Client: A tryptophan in one of the target's loops stands out at this site, with the nanobody's CDR3 lying against it. The target is a cupin domain-containing protein from Acidobacteriota.

Target sequence: MKFTLEEFLAKLPSPADEKWKGGVWDVEALRKKNVSLVFFAPRGTDYQTFHDEDEFYFIIRGWGELTIDDKTFSCETGDAFFVPAKVSHHFENFTDDFATWAIFF

Starting nanobody: QVQLQESGGGLVQAGGSLRLSCAASERTSNLGSMGWFRQGPGKEREFAAAISWLGTVTYYADSVKGRFTISRDNDKNTVYLQMNSLKPDDTAVYYCAAIRSIMVDDALDESKYDYWGQGTQVTVSS

Here is the predicted structure of the unmutated complex.
Amino acid sequence: MKFTLEEFLAKLPSPADEKWKGGVWDVEALRKKNVSLVFFAPRGTDYQTFHDEDEFYFIIRGWGELTIDDKTFSCETGDAFFVPAKVSHHFENFTDDFATWAIFF
Amino acid sequence: QVQLQESGGGLVQAGGSLRLSCAASERTSNLGSMGWFRQGPGKEREFAAAISWLGTVTYYADSVKGRFTISRDNDKNTVYLQMNSLKPDDTAVYYCAAIRSIMVDDALDESKYDYWGQGTQVTVSS
């Protein structure tokens, strides 16, 4: 089974509403047992806080910054990040074409 | 968009049990955490239970812990609330709710829930 950048960008955003004025820019590609592959292409502000799962991010397009807890890292296409469960994190200062794969486990 | 439909409410004697169900309209809809909130007579709506979008983590309000069990059918975007040892204080309208975003998700934060059902009345007689 193949998941492409083009295919998943075409699925997004889900429609805007009063709360989500720019729409929702995440979508699950695959779930297998307790593991999920999610396409995440944040636009505007990333309002993430934390998750109950461990996760990897793989930067597949563009560049920006990822703050994990109290540390901010530059991120570029090709970079990978591990974020432990319950650790606060968010992307910021990212390009208009920014996109990631996230794996939750 | 996604519509949530609760079922299973009704009248029950104290000490009894009820099972609530909540079905989402589209199985392919992208949803985060799902949960149950309740509003008793003259009270503000309060959190009762929630389950993570993967179905592996559950949350309960202290007032229901040990008596209520939330579960999620991974194939149907359906959540259930098994309510045992019911008390008159459990009398409320029970609302099913779901979060739209996987990434911007906080099961305990009512403000994160985007989709809400119409509610189902649970009445526990003494």
């Amino acid at each position: 089974m193949k998941f492409t950048l083009e295919e998943f960008l075409a699925k997004l955003p889900s429609p805007a509403d009063e709360k989500w004025k720019g729409g929702v820019w995440d979508v699950e590609a695959l779930r297998k047992k307790n593991v999920s592959l999610v396409f995440f292409a944040p636009r505007g502000t990333d309002y993430q806080t934390f998750h109950d799962e461990d996760e990897f991010y793989f930067i597949i397009r563009g560049w920006g910054e990822l703050t994990i807890d109290d540390k901010t890292f530059s991120c570029e296409t090709g970079d990978a990040f591990f974020v432990p469960a319950k650790v606060s994190h968010h992307f910021e200062n990212f390009t208009d074409d920014f996109a990631t794969w996230a794996i939750f486990f | 968009q996604v519509q949530l439909q609760e079922s299973g409410g009704g009248l029950v004697q104290a000490g009894g049990s009820l099972r609530l169900s909540c079905a989402a309209s589209e199985r392919t809809s992208n949803l985060g955490s799902m949960g149950w909130f309740r509003q008793g007579p003259g009270k503000e709506r309060e959190f009762a239970a929630a389950i993570s979008w993967l179905g592996t983590v559950t949350y309960y309000a202290d007032s229901v812990k040990g008596r209520f069990t939330i579960s999620r059918d991974n194939d149907k975007n359906t959540v259930y609330l098994q309510m045992n040892s019911l008390k008159p204080d459990d009398t409320a309208v029970y609302y099913c709710a779901a979060i739209r975003s996987i990434m911007v998700d906080d099961a305990l934060d009512e403000s994160k829930y985007d989709y809400w059902g119409q509610g189902t009345q649970v009445t526990v007689s003494s």

Consultant: That is the target's W20, with numbering sequential along each chain rather than in an antibody scheme. Every structure and verdict here is computed, and no affinity is measured. Each mutant is compared with the template, the best design so far.

Client: In the binder, CDR2's L54 rests on target R31, N34 and E53, while CDR3's D114 pairs with target K19 and hydrogen-bonds to W20. Are L to V at position 54 and D to E at position 114 likely to hurt?

Consultant: Yes, predicted binding falls sharply, and no reliable pose emerges. Both changes look conservative, but side-chain length may matter at either site.

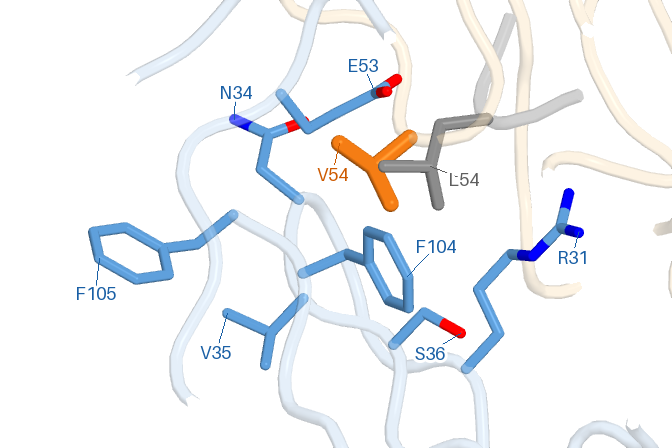
L to V at position 54 near target R31, N34 and E53, with the old side chain gray, the new one orange and target residues blue. These views use one predicted model apiece and draw its polar contacts as dashes; the description keeps to bonds found in a majority of the models.

Client: CDR2's Y59 hydrogen-bonds to target D52, and CDR3's Y113 grazes target K19. Say what L to I at position 54, Y to F at position 59 and Y to R at position 113 do.

Consultant: They greatly loosen the predicted interaction, leaving the pose uncertain. Phenylalanine lacks the hydroxyl that can bond to D52, one possible cause.

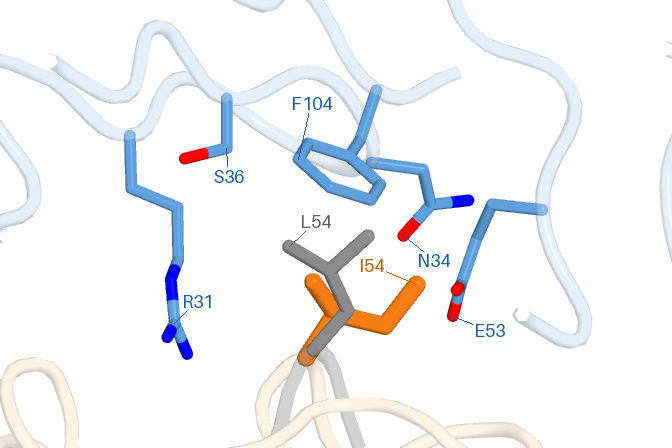
L to I at position 54, overlaid on the template's pose near target R31, N34 and E53.

Client: CDR3's S101 touches target W20 and hydrogen-bonds to target D26. Should L to I at position 54, S to D at position 101 and D to Y at position 114 go into affinity maturation?

Consultant: No, they seem to undermine modelled binding badly. Without a dependable pose, I can only infer that the new aspartate repels D26, while tyrosine gives up the salt bridge to K19.

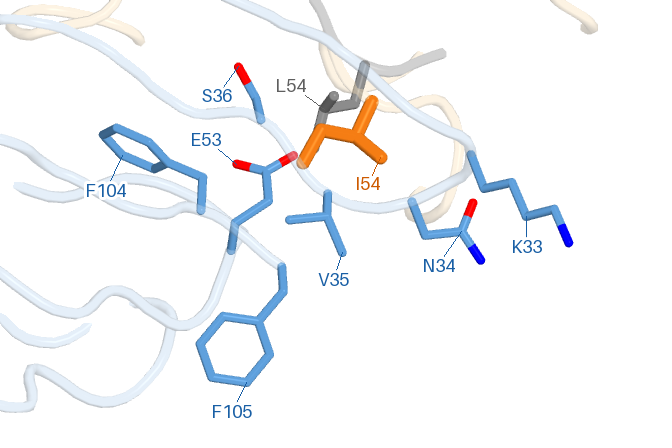
L to I at position 54 among target N34, E53 and F104.

Client: CDR3's I102 contacts target E28 and V38, and its backbone bonds to D26. Would L to Y at position 54, S to H at position 101 and I to R at position 102 hurt?

Consultant: Yes, the prediction is far worse, with no convincing placement. All three side chains grow, so crowding is plausible.

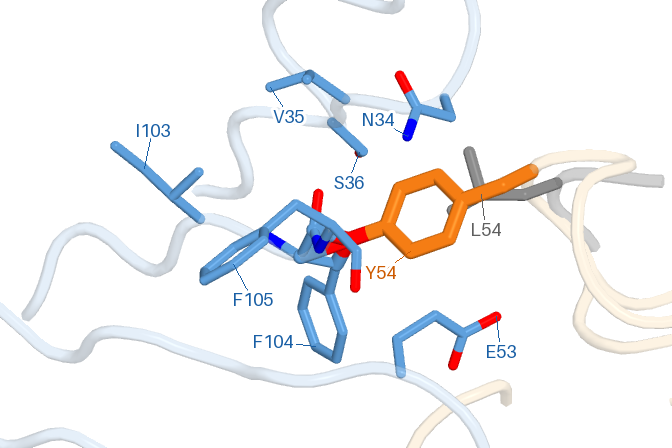
L to Y at position 54 near target N34, E53 and F104.

Client: CDR3's R100 bonds to target S14 and the P15 backbone, pairs with D17 and touches V24. Binder K112 bonds to target K19 through its backbone. What do L to V at position 54, R to I at position 100 and K to A at position 112 do?

Consultant: They loosen the modelled interaction severely, and the pose is unresolved. Isoleucine cannot supply arginine's charge or side-chain hydrogen bonds, though the other changes may contribute.

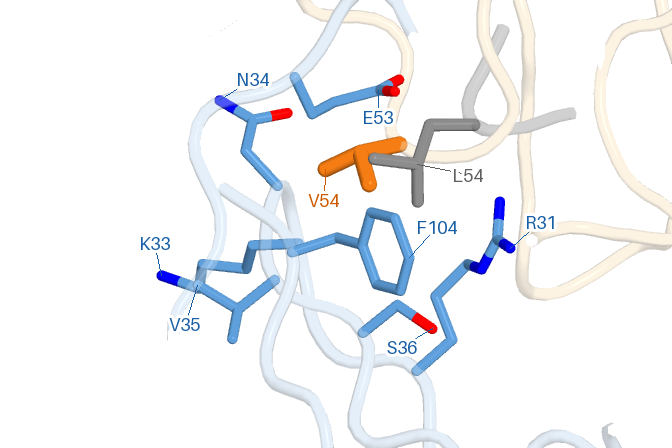
L to V at position 54 beside target R31, N34 and E53.

Client: CDR3's M103 nestles among target D26, F40, Q48, Y57 and F104. Should R to M at position 100 and M to H at position 103 go forward?

Consultant: No, computed binding is much weaker, with no trustworthy pose. D17 loses its partner, and polar histidine may suit those aromatic neighbours poorly.

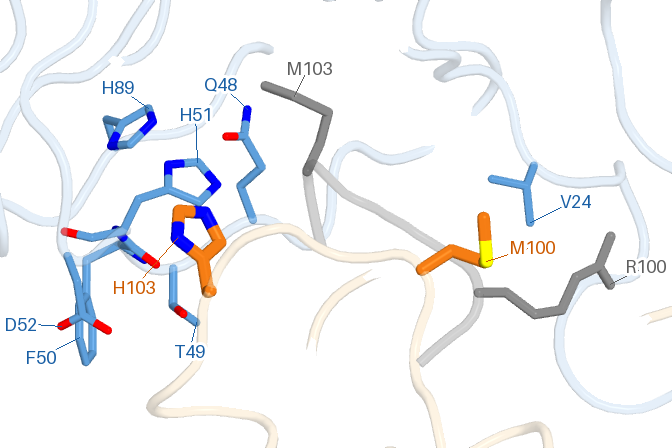
R to M at position 100 and M to H at position 103, overlaid on the template's pose near target V24, Q48 and H51.

Client: Returning to the binder's contacts with target D52, K19 and W20, are Y to G at position 59 and D to I at position 114 likely to hurt?

Consultant: Yes, heavily, according to the prediction, which settles on no clear pose. Neither replacement can make the old side chain's polar bonds, which may explain it.

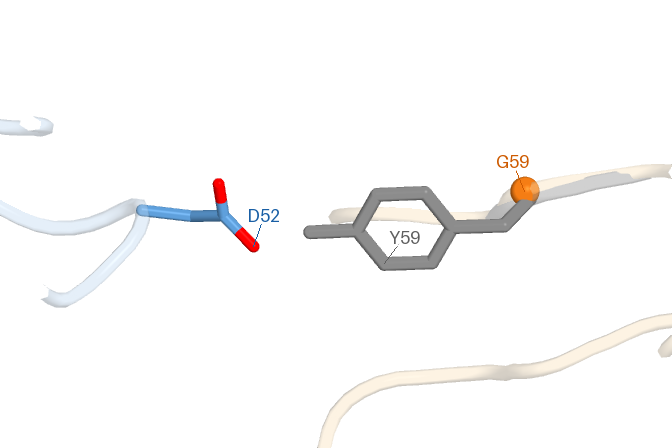
Y to G at position 59, overlaid on the template's pose beside target D52.

Client: Binder I102 and K112 both make backbone bonds, to target D26 and K19 respectively. Say what I to P at position 102 and K to A at position 112 do.

Consultant: They loosen the predicted interaction, and the placement is doubtful. Proline has no backbone NH to donate, so it may break the bond to D26.

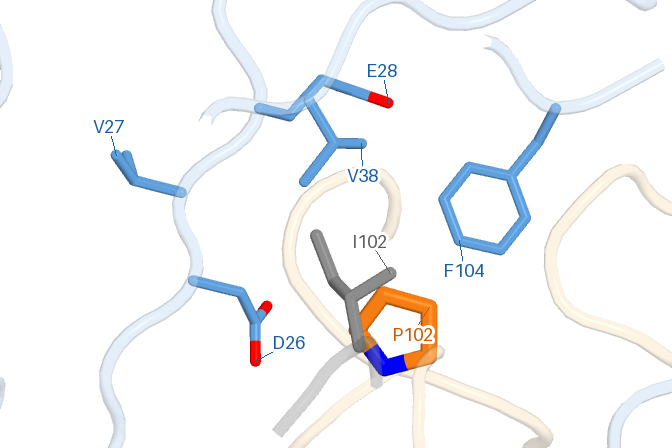
I to P at position 102 near target D26, E28 and V38.

Client: Binder R100 and S101 reach target D17 and D26. Should R to Y at position 100 and S to A at position 101 be included?

Consultant: No, expected binding drops steeply, and no credible pose appears. Removing the partners of both target acids is a likely reason. The starting design remains the template.

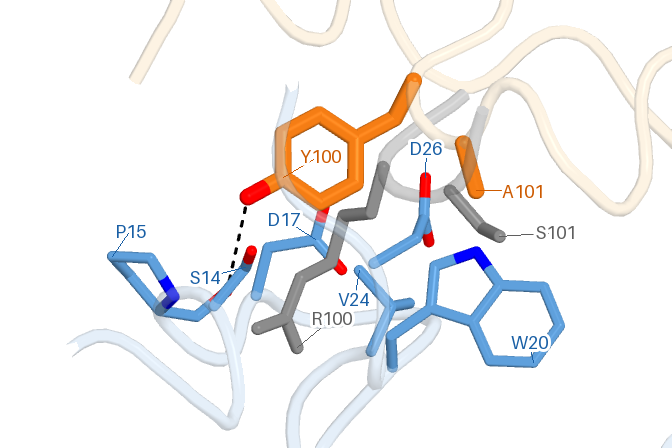
R to Y at position 100 and S to A at position 101 near target D17, W20 and D26.

Client: CDR2's W53 lies against target R31, S36, V38 and F104, with a backbone bond to R31. CDR3's D105 brushes target T49 and F50. Would W to L at position 53 and D to N at position 105 hurt?

Consultant: No, they should help predicted binding greatly, and this mutant becomes the template. L53 keeps R31 and F104, leaves S36 and V38, and adds packing and a backbone bond to target E53. N105 only skims target F50 and H51. Perhaps leucine lets CDR2 seat better, or removing a negative charge helps near target D52; the effects cannot be separated.

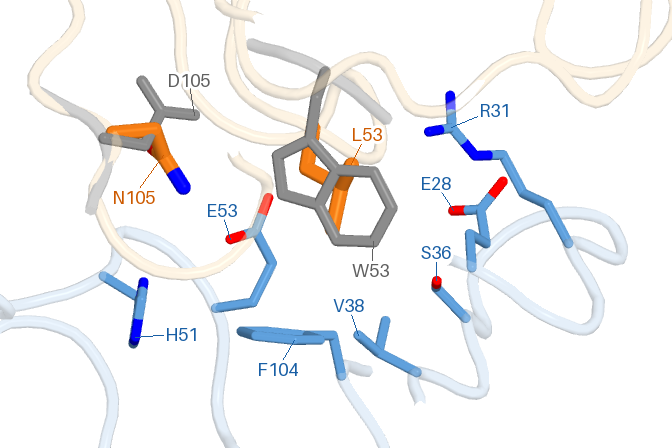
W to L at position 53 and D to N at position 105 near target R31, H51, E53 and F104.

Client: CDR2's V57 touches target D52, while binder I102 and M103 share target F104. What do V to T at position 57, I to L at position 102 and M to F at position 103 do?

Consultant: They tighten the predicted interaction, giving a new template. T57 adds a hydrogen bond to D52, and neighbouring T56 gains one to target E53. L102 keeps its backbone bond to D26 but leaves F104. F103 retains methionine's neighbours, reaches target V38 and A102, and bonds backbone to backbone with T49. Fuller packing and better polar pairing probably both contribute.

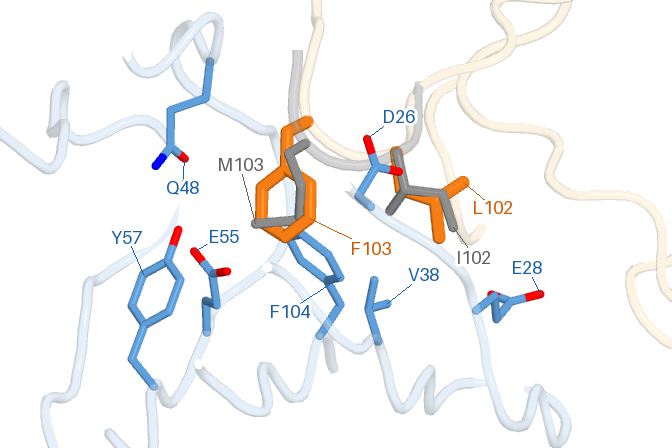
I to L at position 102 and M to F at position 103 among target D26, V38, Y57 and F104.

Client: Binder L53 now rests on target F104, and D114 bonds to W20 while sitting near the like-charged target D17. Should L to N at position 53 and D to W at position 114 go in?

Consultant: No, they seem to undermine computed binding severely. N53 adds a bond to target R31 but loses F104. W114 bonds to D17 but abandons W20. The new bonds apparently do not repay those losses.

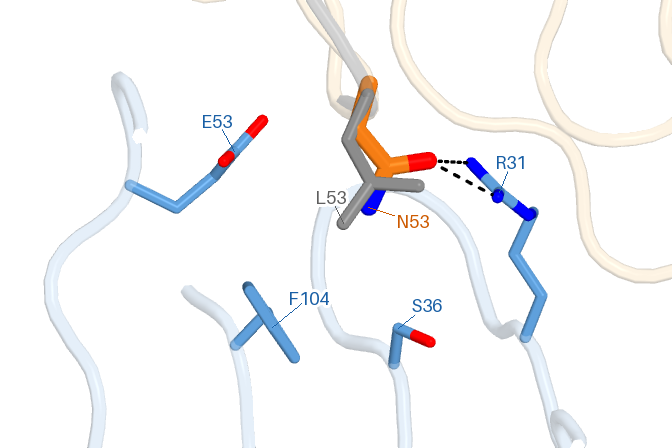
L to N at position 53 near target R31, E53 and F104.

Client: Binder Y59 and S101 still bond to target D52 and D26. Are L to K at position 53, Y to K at position 59 and S to I at position 101 likely to hurt?

Consultant: Yes, predicted binding weakens. K53 keeps F104 and forms a salt bridge with target E53, but binder S52 and T56 lose their bonds to that glutamate. K59 finds no lasting partner, and I101 gains target V24 and Y47 but drops D26. The lost hydrogen bonds probably outweigh the gains.

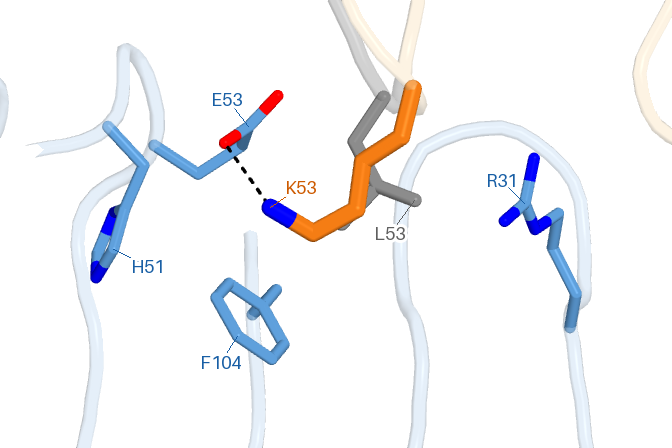
L to K at position 53 beside target R31, E53 and F104.

Client: Binder R100 engages target P15, D17, W20 and V24, and Y113 now makes a backbone bond to K19. Say what R to L at position 100 and Y to L at position 113 do.

Consultant: They loosen the modelled interaction markedly. L100 retains only V24, and L113 has no consistent contact. Every mutant replacing R100 fares far worse, suggesting that this loop favors arginine, though none changes it alone.

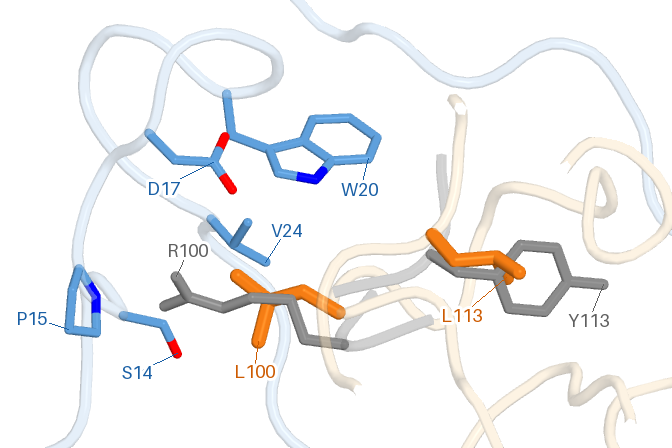
R to L at position 100 and Y to L at position 113 with target P15, D17, W20 and V24.

Client: CDR1's L31 bonds to target R31 through its backbone, and D114 still bonds to W20. Should L to Q at position 31 and D to E at position 114 advance?

Consultant: No, predicted binding is far poorer. Both positions keep their contacts, and binder N105 merely slips off target F50, so the contacts do not explain a drop this large.

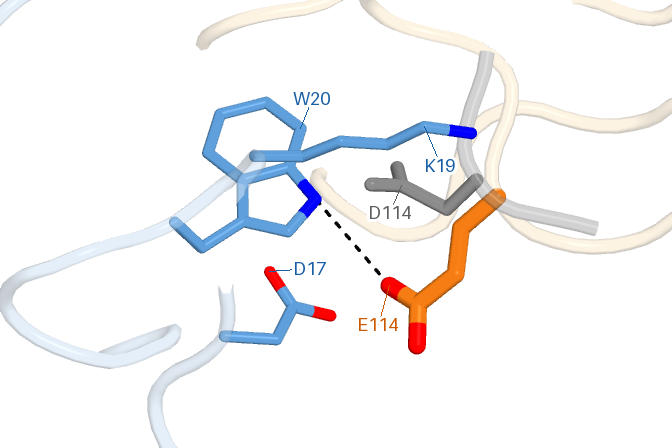
D to E at position 114 near target D17, K19 and W20.

Client: CDR3's S111 hardly reaches target K19, and K112 now has no stable contact. Would S to R at position 111 and K to A at position 112 hurt?

Consultant: No, they should improve predicted binding, and both join the template. R111 and A112 each bond to K19 through the backbone, suggesting a better-placed loop. A112 also appears in two losing mutants, so its own contribution is uncertain.

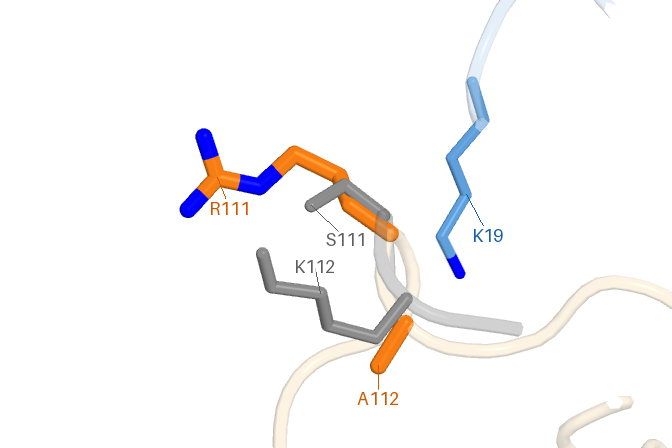
S to R at position 111 and K to A at position 112 with target K19.

Client: Which design is best overall?

Consultant: That last mutant, carrying L53, T57, L102, F103, N105, R111 and A112. Its modelled interface is confident and ranks far above the start.

Final sequence: QVQLQESGGGLVQAGGSLRLSCAASERTSNLGSMGWFRQGPGKEREFAAAISLLGTTTYYADSVKGRFTISRDNDKNTVYLQMNSLKPDDTAVYYCAAIRSLFVNDALDERAYDYWGQGTQVTVSS

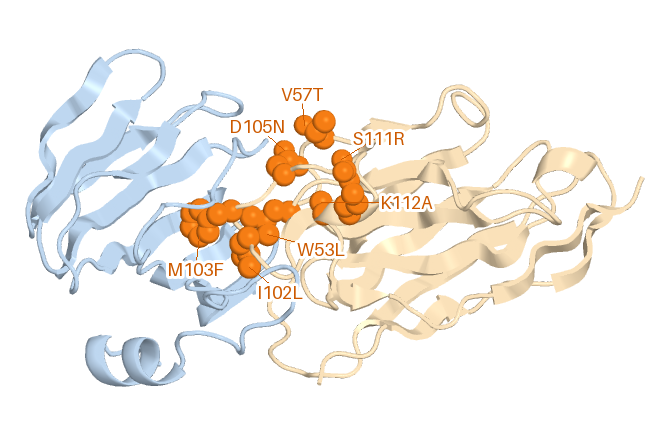
The whole final complex, with the target pale blue, the binder pale orange and changed side chains as orange spheres.

Client: What does this target want from a binder?

Consultant: The predictions favor a CDR3 with arginine at 100 for target D17, serine at 101 for D26, leucine at 102 against V38, and phenylalanine at 103 among target F40, Y57 and F104. Further along, they favor neutral asparagine at 105, backbone bonds from 111 and 112 to target K19, and aspartate at 114 for K19 and W20.

In CDR2, they favor leucines at 53 and 54 near target F104, and hydroxyl-bearing residues at 52, 56, 57 and 59 facing target D52 and E53. CDR1's N30, never varied, bonds to target D26 and E28.

They disfavor replacing binder L54, Y59, R100, S101 or D114, or placing proline at 102 or polar residues at 53 and 103. Every mutant combines changes, so these preferences for single positions remain inferences.